Side-chain swaps in a minibinder against a Planctomycetia leucine-rich repeat protein

An arginine on a loop of the target stands out in this site, meeting acidic, polar and hydrophobic binder side chains at once, beside strands rich in aromatic residues. The target is a leucine-rich repeat protein from Planctomycetia, and the binder has 76 residues and two helices. All structures and binding changes described here are computed predictions, not laboratory measurements.

Target: MSIELKESGFYEWHDNWEKVPAVGVESQRVDECLAHYHRHGFRGLFGHPSFGFTQDNLDFLAHATNARWLWFWDISLRNADPIYELTGLEYLGIHPKRPGIDFSRFKILSTVINHWIKADRGISASTITEYHLWHYKPTSKSFAGLEIPAGVERLELYWANPMTLAGLPVMTKLKVLQIHRCRNLQDLSELPRIAPNLKKLLTTTSSKIDATEGVLNHPKLKEALIDGKCVVGSGG

Starting binder: GKFLKLFIKIFNEIEKELDKALSKIEKEHDANPDDKDISTAYRLFELAFSRFNQLFSAFLDALTELEDDDDDDDDE

Backbone model:
Amino acid sequence: MSIELKESGFYEWHDNWEKVPAVGVESQRVDECLAHYHRHGFRGLFGHPSFGFTQDNLDFLAHATNARWLWFWDISLRNADPIYELTGLEYLGIHPKRPGIDFSRFKILSTVINHWIKADRGISASTITEYHLWHYKPTSKSFAGLEIPAGVERLELYWANPMTLAGLPVMTKLKVLQIHRCRNLQDLSELPRIAPNLKKLLTTTSSKIDATEGVLNHPKLKEALIDGKCVVGSGG
Amino acid sequence: GKFLKLFIKIFNEIEKELDKALSKIEKEHDANPDDKDISTAYRLFELAFSRFNQLFSAFLDALTELEDDDDDDDDE
Repeated sequence: MSIELKESGFYEWHDNWEKVPAVGVESQRVDECLAHYHRHGFRGLFGHPSFGFTQDNLDFLAHATNARWLWFWDISLRNADPIYELTGLEYLGIHPKRPGIDFSRFKILSTVINHWIKADRGISASTITEYHLWHYKPTSKSFAGLEIPAGVERLELYWANPMTLAGLPVMTKLKVLQIHRCRNLQDLSELPRIAPNLKKLLTTTSSKIDATEGVLNHPKLKEALIDGKCVVGSGG
Repeated sequence: GKFLKLFIKIFNEIEKELDKALSKIEKEHDANPDDKDISTAYRLFELAFSRFNQLFSAFLDALTELEDDDDDDDDE
């Protein structure tokens, strides 16, 4: 799992999570990076300041409209609109700062790693099946009003501030729920309502969770590991 | 069974140390939001924390699938 500077002089990432070989975009030589991308049949692009990505836009995507996999990290974008030209986009991660995105405009986008941005829209109507949500911290400390992809099968929540699951929509296709560093979360009693077909639950660094309600009586849950304690399943 | 239990314990202990480190750098970032070095460190620990838990989850899935291998109709 490593980004490598190849003898060709370009950063490449072959063993990423989706195993879509990706070229690092360097802002001082974008045209060379894109030529390398096309010459060698890459379908992924990534950027990070440590690998020379220092710009506030993704305008180069006009010349890489066949990209399937985008990962741009520790960056701040003023414009990301060129992503809408990527009709084959399957994976998107842009963190931590960008304009709002209309997720309903993508045809086959399936996996998103998303820092919560209130201006995002179209999430409920999107094609996303694996959704990683970071830093959902509304003033209300409630999930009420949060859009979740209607077809979500895997949901991962990191650094969310709500105290209960109340307000989340019913996610009939949700099979895997992971909750990480959600320090205020206490009550999972809504779990059977919001995730009636859930099979696996994992929580870490969420020490206030009381698993008595919603977990032990869940109709389909096969495995539940709650902050290091196996509550449902063999656990060894 | 005993291997899975030990594995869970070891990963949980490592995750707790990552959490402690992330908490320290988070406080520094909150106090110095415009410091580039602090911000870079904070984002690296954010990412490390996420990646560690993704790895933990993947290992858990693989180990439990081995235990359910006979007629596994994995619906994931």

That arginine is Arg181. It forms salt bridges with Asp19 and Glu26 of the binder's first helix, while the second helix lies across the target's strands. Each mutant is made from the running best, initially the starting binder, and compared with it.

Introducing arginine 43 to histidine and asparagine 53 to leucine, both in the second helix, sharply decreases predicted affinity. His43 still rests on target Asp74 and Pro96 and adds a hydrogen bond to Asp74. Leu53 stays against target His180 but cannot hydrogen-bond to Thr204, and binder Glu15 loses its own bond to that threonine. Leaving this hydroxyl without its partners may be costly, although the swaps are not separated. Neither is kept.

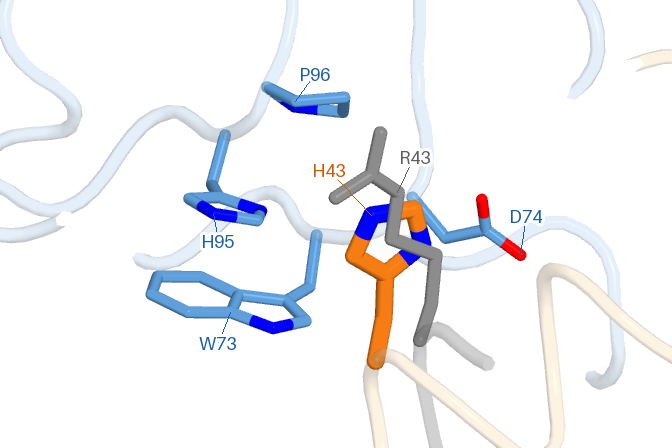
Arginine 43 to histidine near target Asp74 and Pro96, with the old side chain gray, the new one orange and target residues blue. In every panel, a dashed line is a polar contact in that particular model; the text goes by what most predictions agree on, which may be fewer bonds.

The glutamate 15 to asparagine mutant probably binds the target better. In the first helix, Glu15 hydrogen-bonds to target Thr204 and Thr205; the shorter Asn15 keeps only the Thr205 bond, and binder Phe49 gains contact with His180. A neutral amide may be easier to bury here than a carboxylate. This mutant becomes the running best.

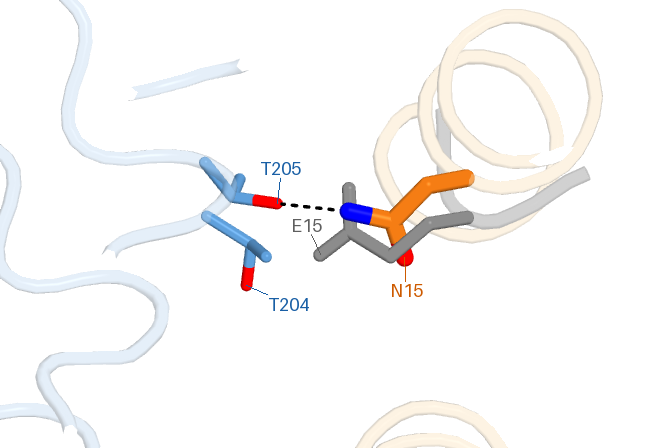
Glutamate 15 to asparagine beside target Thr204 and Thr205.

With asparagine 12 to threonine and threonine 40 to serine, affinity will probably increase. Asn12 only grazes target Asp227 and Gly228, whereas Thr12 settles against Gly228. Position 40, in the second helix, merely brushes Asp74 either way, and binder Phe56 loses contact with Leu202. Closer packing at 12 may help, but neither swap is tested alone. Both are carried forward.

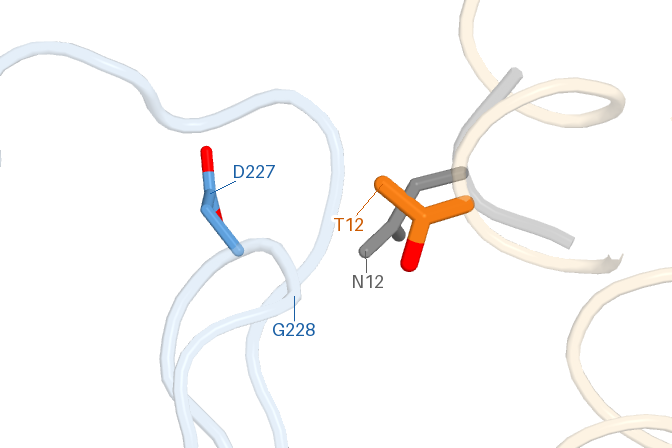
Asparagine 12 to threonine beside target Asp227 and Gly228.

Arginine 43 to lysine is likely to be detrimental to binding. Lys43 forms a salt bridge with target Asp74 but gives up Pro96, and binder Glu46 loses its contacts with His95 and Trp134. Arginine's broad, flat end may fit this patch better than a compact amine. Arg43 stays.

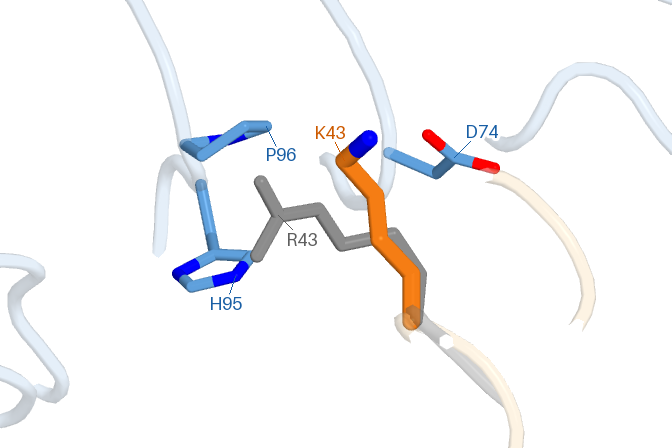
Arginine 43 to lysine near target Asp74, His95 and Pro96.

Introducing aspartate 70 to glutamate leaves predicted affinity essentially unchanged. The position lies in the binder's acidic tail, where neither side chain holds a steady contact with the target. The swap is not retained.

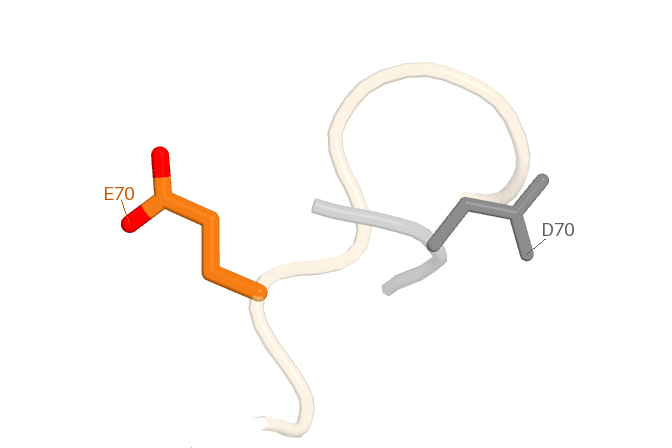
Aspartate 70 to glutamate, with the old binder laid onto the new pose and no target residue close enough to draw.

The mutant combining phenylalanine 49 to threonine, arginine 51 to aspartate and phenylalanine 56 to tyrosine probably binds far worse. Phe49 spans target Tyr158, Trp159, His180 and Arg181, but the small Thr49 reaches only Trp159. Asp51 all but leaves target Trp17, on which Arg51 rests, and Tyr56 keeps Thr204 but loses Leu225. Thinner packing along the second helix plausibly explains the drop, and all three swaps are discarded.

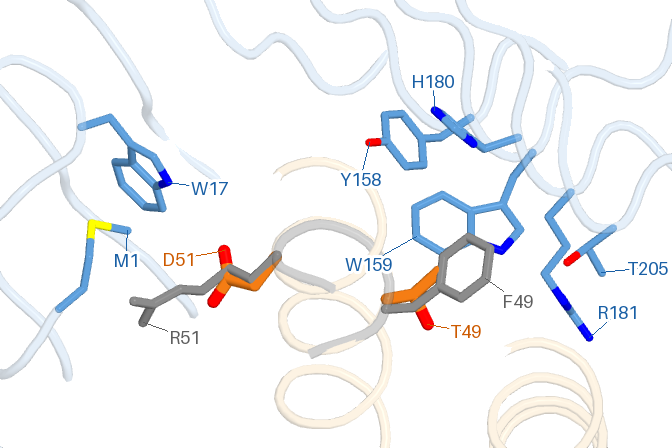
Phenylalanine 49 to threonine and arginine 51 to aspartate, with target Trp17, Tyr158, Trp159, His180 and Arg181.

With glycine 1 to asparagine, affinity will probably stay put. Gly1, at the binder's tip, has no steady target contact, and Asn1 only skims target Ser234. The running best stands.

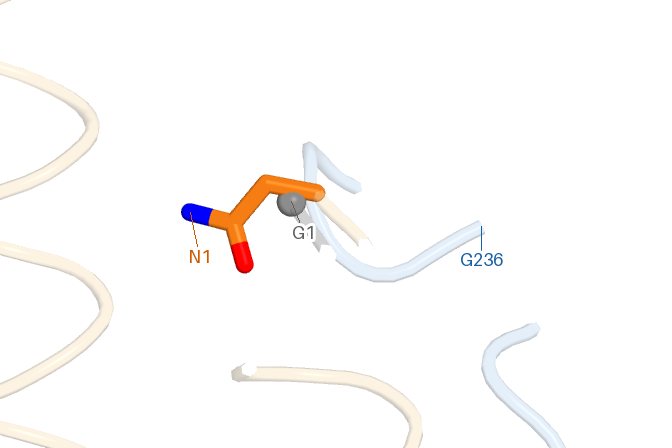
Glycine 1 to asparagine near target Gly236.

Combining glycine 1 to asparagine, phenylalanine 49 to tryptophan and arginine 51 to aspartate is likely to be strongly detrimental to binding. Asn1 is neutral alone, which points to the other two swaps. Despite its size, Trp49 holds only target Trp159 and Arg181, losing Tyr158 and His180, and binder Ser50 also loses Tyr158. Asp51 again scarcely reaches Trp17; a short acid is generally a poorer partner for an indole ring than arginine. None is kept.

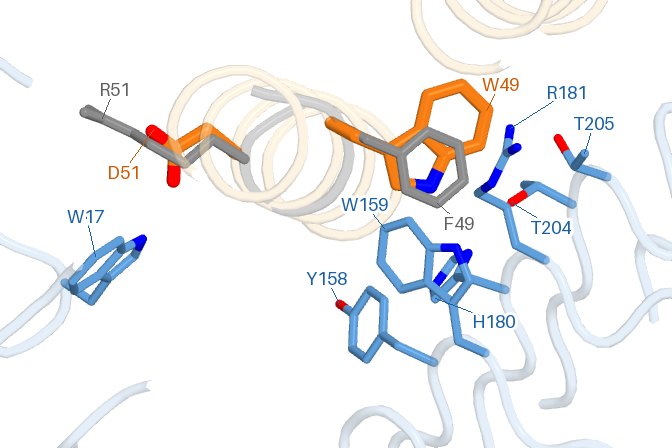
Phenylalanine 49 to tryptophan and arginine 51 to aspartate, with target Trp17, Tyr158, Trp159, His180 and Arg181.

Introducing leucine 22 to alanine, glutamate 46 to glutamine and phenylalanine 56 to tyrosine greatly decreases predicted affinity. Ala22, in the first helix, retains target Arg181 but no longer reaches Trp159. Gln46 keeps the hydrogen bond to His135 but not to His95, Tyr56 again loses Leu225, and binder Asn53 loses its Thr204 bond. Binder Arg43 gains a salt bridge with Asp74, apparently too little to offset the lost packing and bonds. The mutant is set aside.

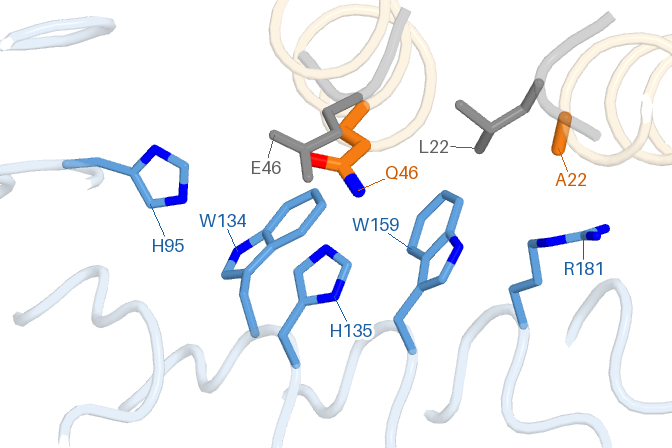
Glutamate 46 to glutamine and leucine 22 to alanine, with target His95, His135, Trp159 and Arg181.

The mutant with threonine 12 to isoleucine and glutamate 26 to lysine probably binds much worse. Ile12 extends its packing from target Gly228 to Asp227, but Lys26 forfeits the salt bridge to Arg181 and finds no steady partner. Reversing a charge near that arginine is the likelier cause, though it is not isolated. Both swaps are dropped.

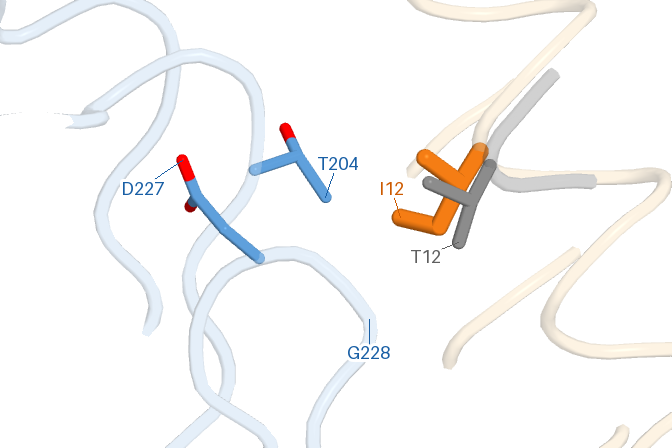
Threonine 12 to isoleucine near target Thr204, Asp227 and Gly228.

With serine 23 to asparagine, phenylalanine 49 to tyrosine and phenylalanine 56 to isoleucine, affinity will probably decrease. Asn23 preserves the hydrogen bonds to target Arg181 and Arg183, and Tyr49 trades Tyr158 for hydrogen bonds to Thr204 and Thr205. Ile56, however, has no steady contact where the phenyl ring covers Thr204 and Leu225, a gap that may outweigh the new bonds. The running best is unchanged.

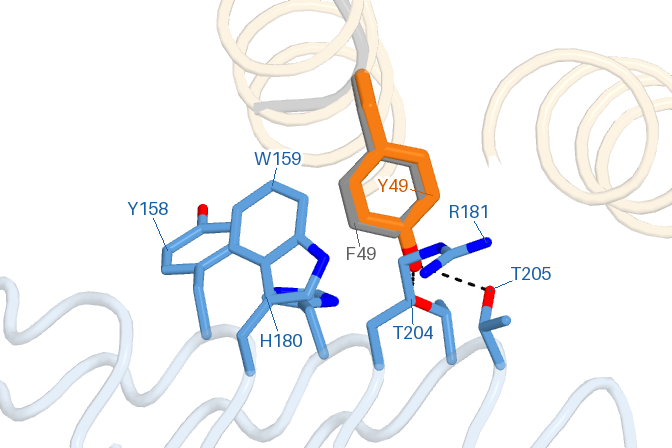
Phenylalanine 49 to tyrosine among target Tyr158, Trp159, His180, Arg181, Thr204 and Thr205.

The combination of serine 23 to threonine, glutamate 46 to tryptophan and arginine 51 to tyrosine is likely to be detrimental to binding. Thr23 still bonds to target Arg181 and Arg183, and Tyr51 adds Met1 to its Trp17 contact. Trp46 packs broadly, reaching His115, but loses the glutamate's hydrogen bonds to His95 and His135. The histidines may prefer a polar partner to bulk, though the contacts do not settle the cause. None is retained.

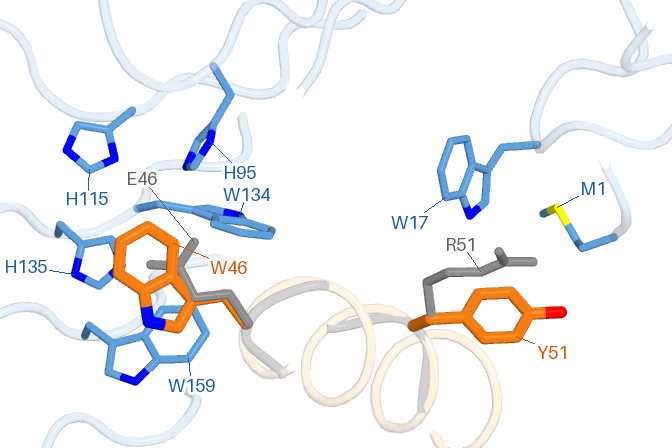
Glutamate 46 to tryptophan and arginine 51 to tyrosine, with target Met1, Trp17, His95, His115 and His135.

Introducing threonine 64 to asparagine leaves predicted affinity about the same. Late in the second helix, either small polar side chain touches and hydrogen-bonds to target Glu223. Thr64 stays.

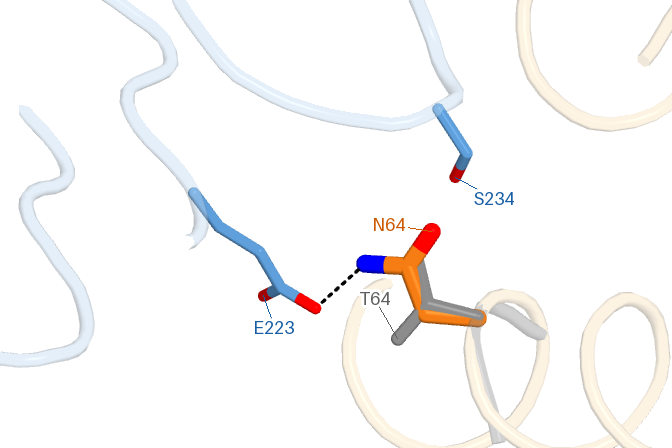
Threonine 64 to asparagine near target Glu223 and Ser234.

The mutant with leucine 4 to valine, leucine 22 to arginine and phenylalanine 56 to aspartate probably binds far worse. The model cannot place it reliably, so its contacts are unknown. Leu4 only grazes the target's tail, but Leu22 lies on Trp159 and Arg181, and Phe56 on Thr204 and Leu225. A positive charge beside Arg181 and an acid against Leu225 could each be disruptive. The mutant is discarded.

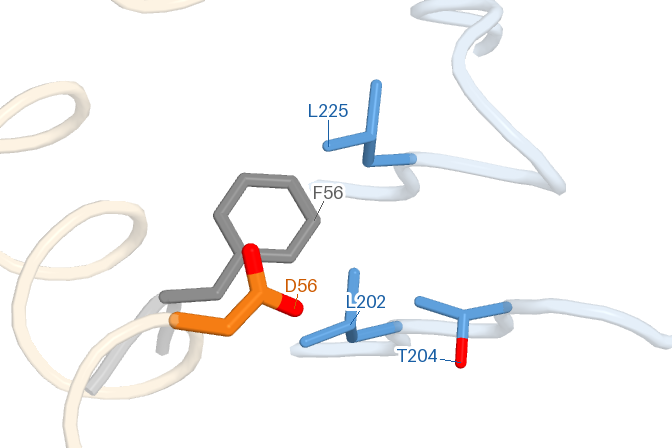
Phenylalanine 56 to aspartate near target Leu202, Thr204 and Leu225, with the mutant laid onto the earlier design's pose.

With serine 50 to tyrosine, asparagine 53 to glutamine and leucine 60 to tyrosine, affinity will probably increase. Ser50 touches target Trp134 and Tyr158; Tyr50 also reaches Trp71, Ile113 and His132, hydrogen-bonding to the last. Gln53 keeps the Thr204 bond, adds one to His180 and meets Tyr158. Tyr60 retains Leu225 and adds a bond to Glu223. Binder Glu46 loses His95 and Trp134, and Thr12 loses Gly228, but filling space while adding hydrogen bonds seems to compensate. The three swaps are kept together, their separate shares unknown.

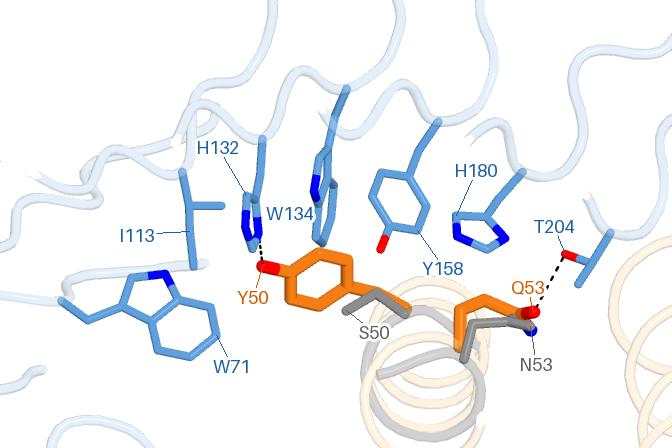
Serine 50 to tyrosine and asparagine 53 to glutamine, with target Trp71, Ile113, His132, Trp134, Tyr158, His180 and Thr204.

This mutant is the best overall, carrying Thr12, Asn15, Ser40, Tyr50, Gln53 and Tyr60. Its interface is modelled confidently, and it is predicted to bind far better than the starting binder.

Final binder: GKFLKLFIKIFTEINKELDKALSKIEKEHDANPDDKDISSAYRLFELAFYRFQQLFSAFYDALTELEDDDDDDDDE

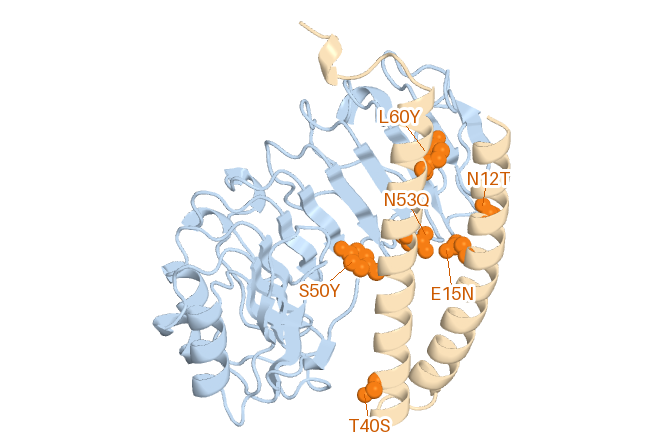
The whole final complex, with the target pale blue, the binder pale orange and side chains that differ from the start as orange spheres.

The predictions favor a second helix that covers the target's strands with aromatic rings: phenylalanine at 49 against Trp159 and His180, tyrosine at 50 against Trp71, His132 and Trp134, phenylalanine at 56 over Leu225, and tyrosine at 60 reaching Glu223. Around these they favor glutamine at 53 for His180 and Thr204, glutamate at 46 for His135, and arginines at 43 and 51. On the first helix, they favor neutral asparagine at 15, leucine at 22 and acids at 19 and 26 facing Arg181, with Thr12 and the second helix's Ser40 supported only as a pair. The swaps tried at 1, 64 and 70 make little predicted difference. Lysine at 43 is disfavored on its own. On evidence from combined swaps only, the predictions also discourage positive charges near Arg181, aspartate at 51, leucine at 53, and replacing Leu22, Glu46, Phe49 or Phe56.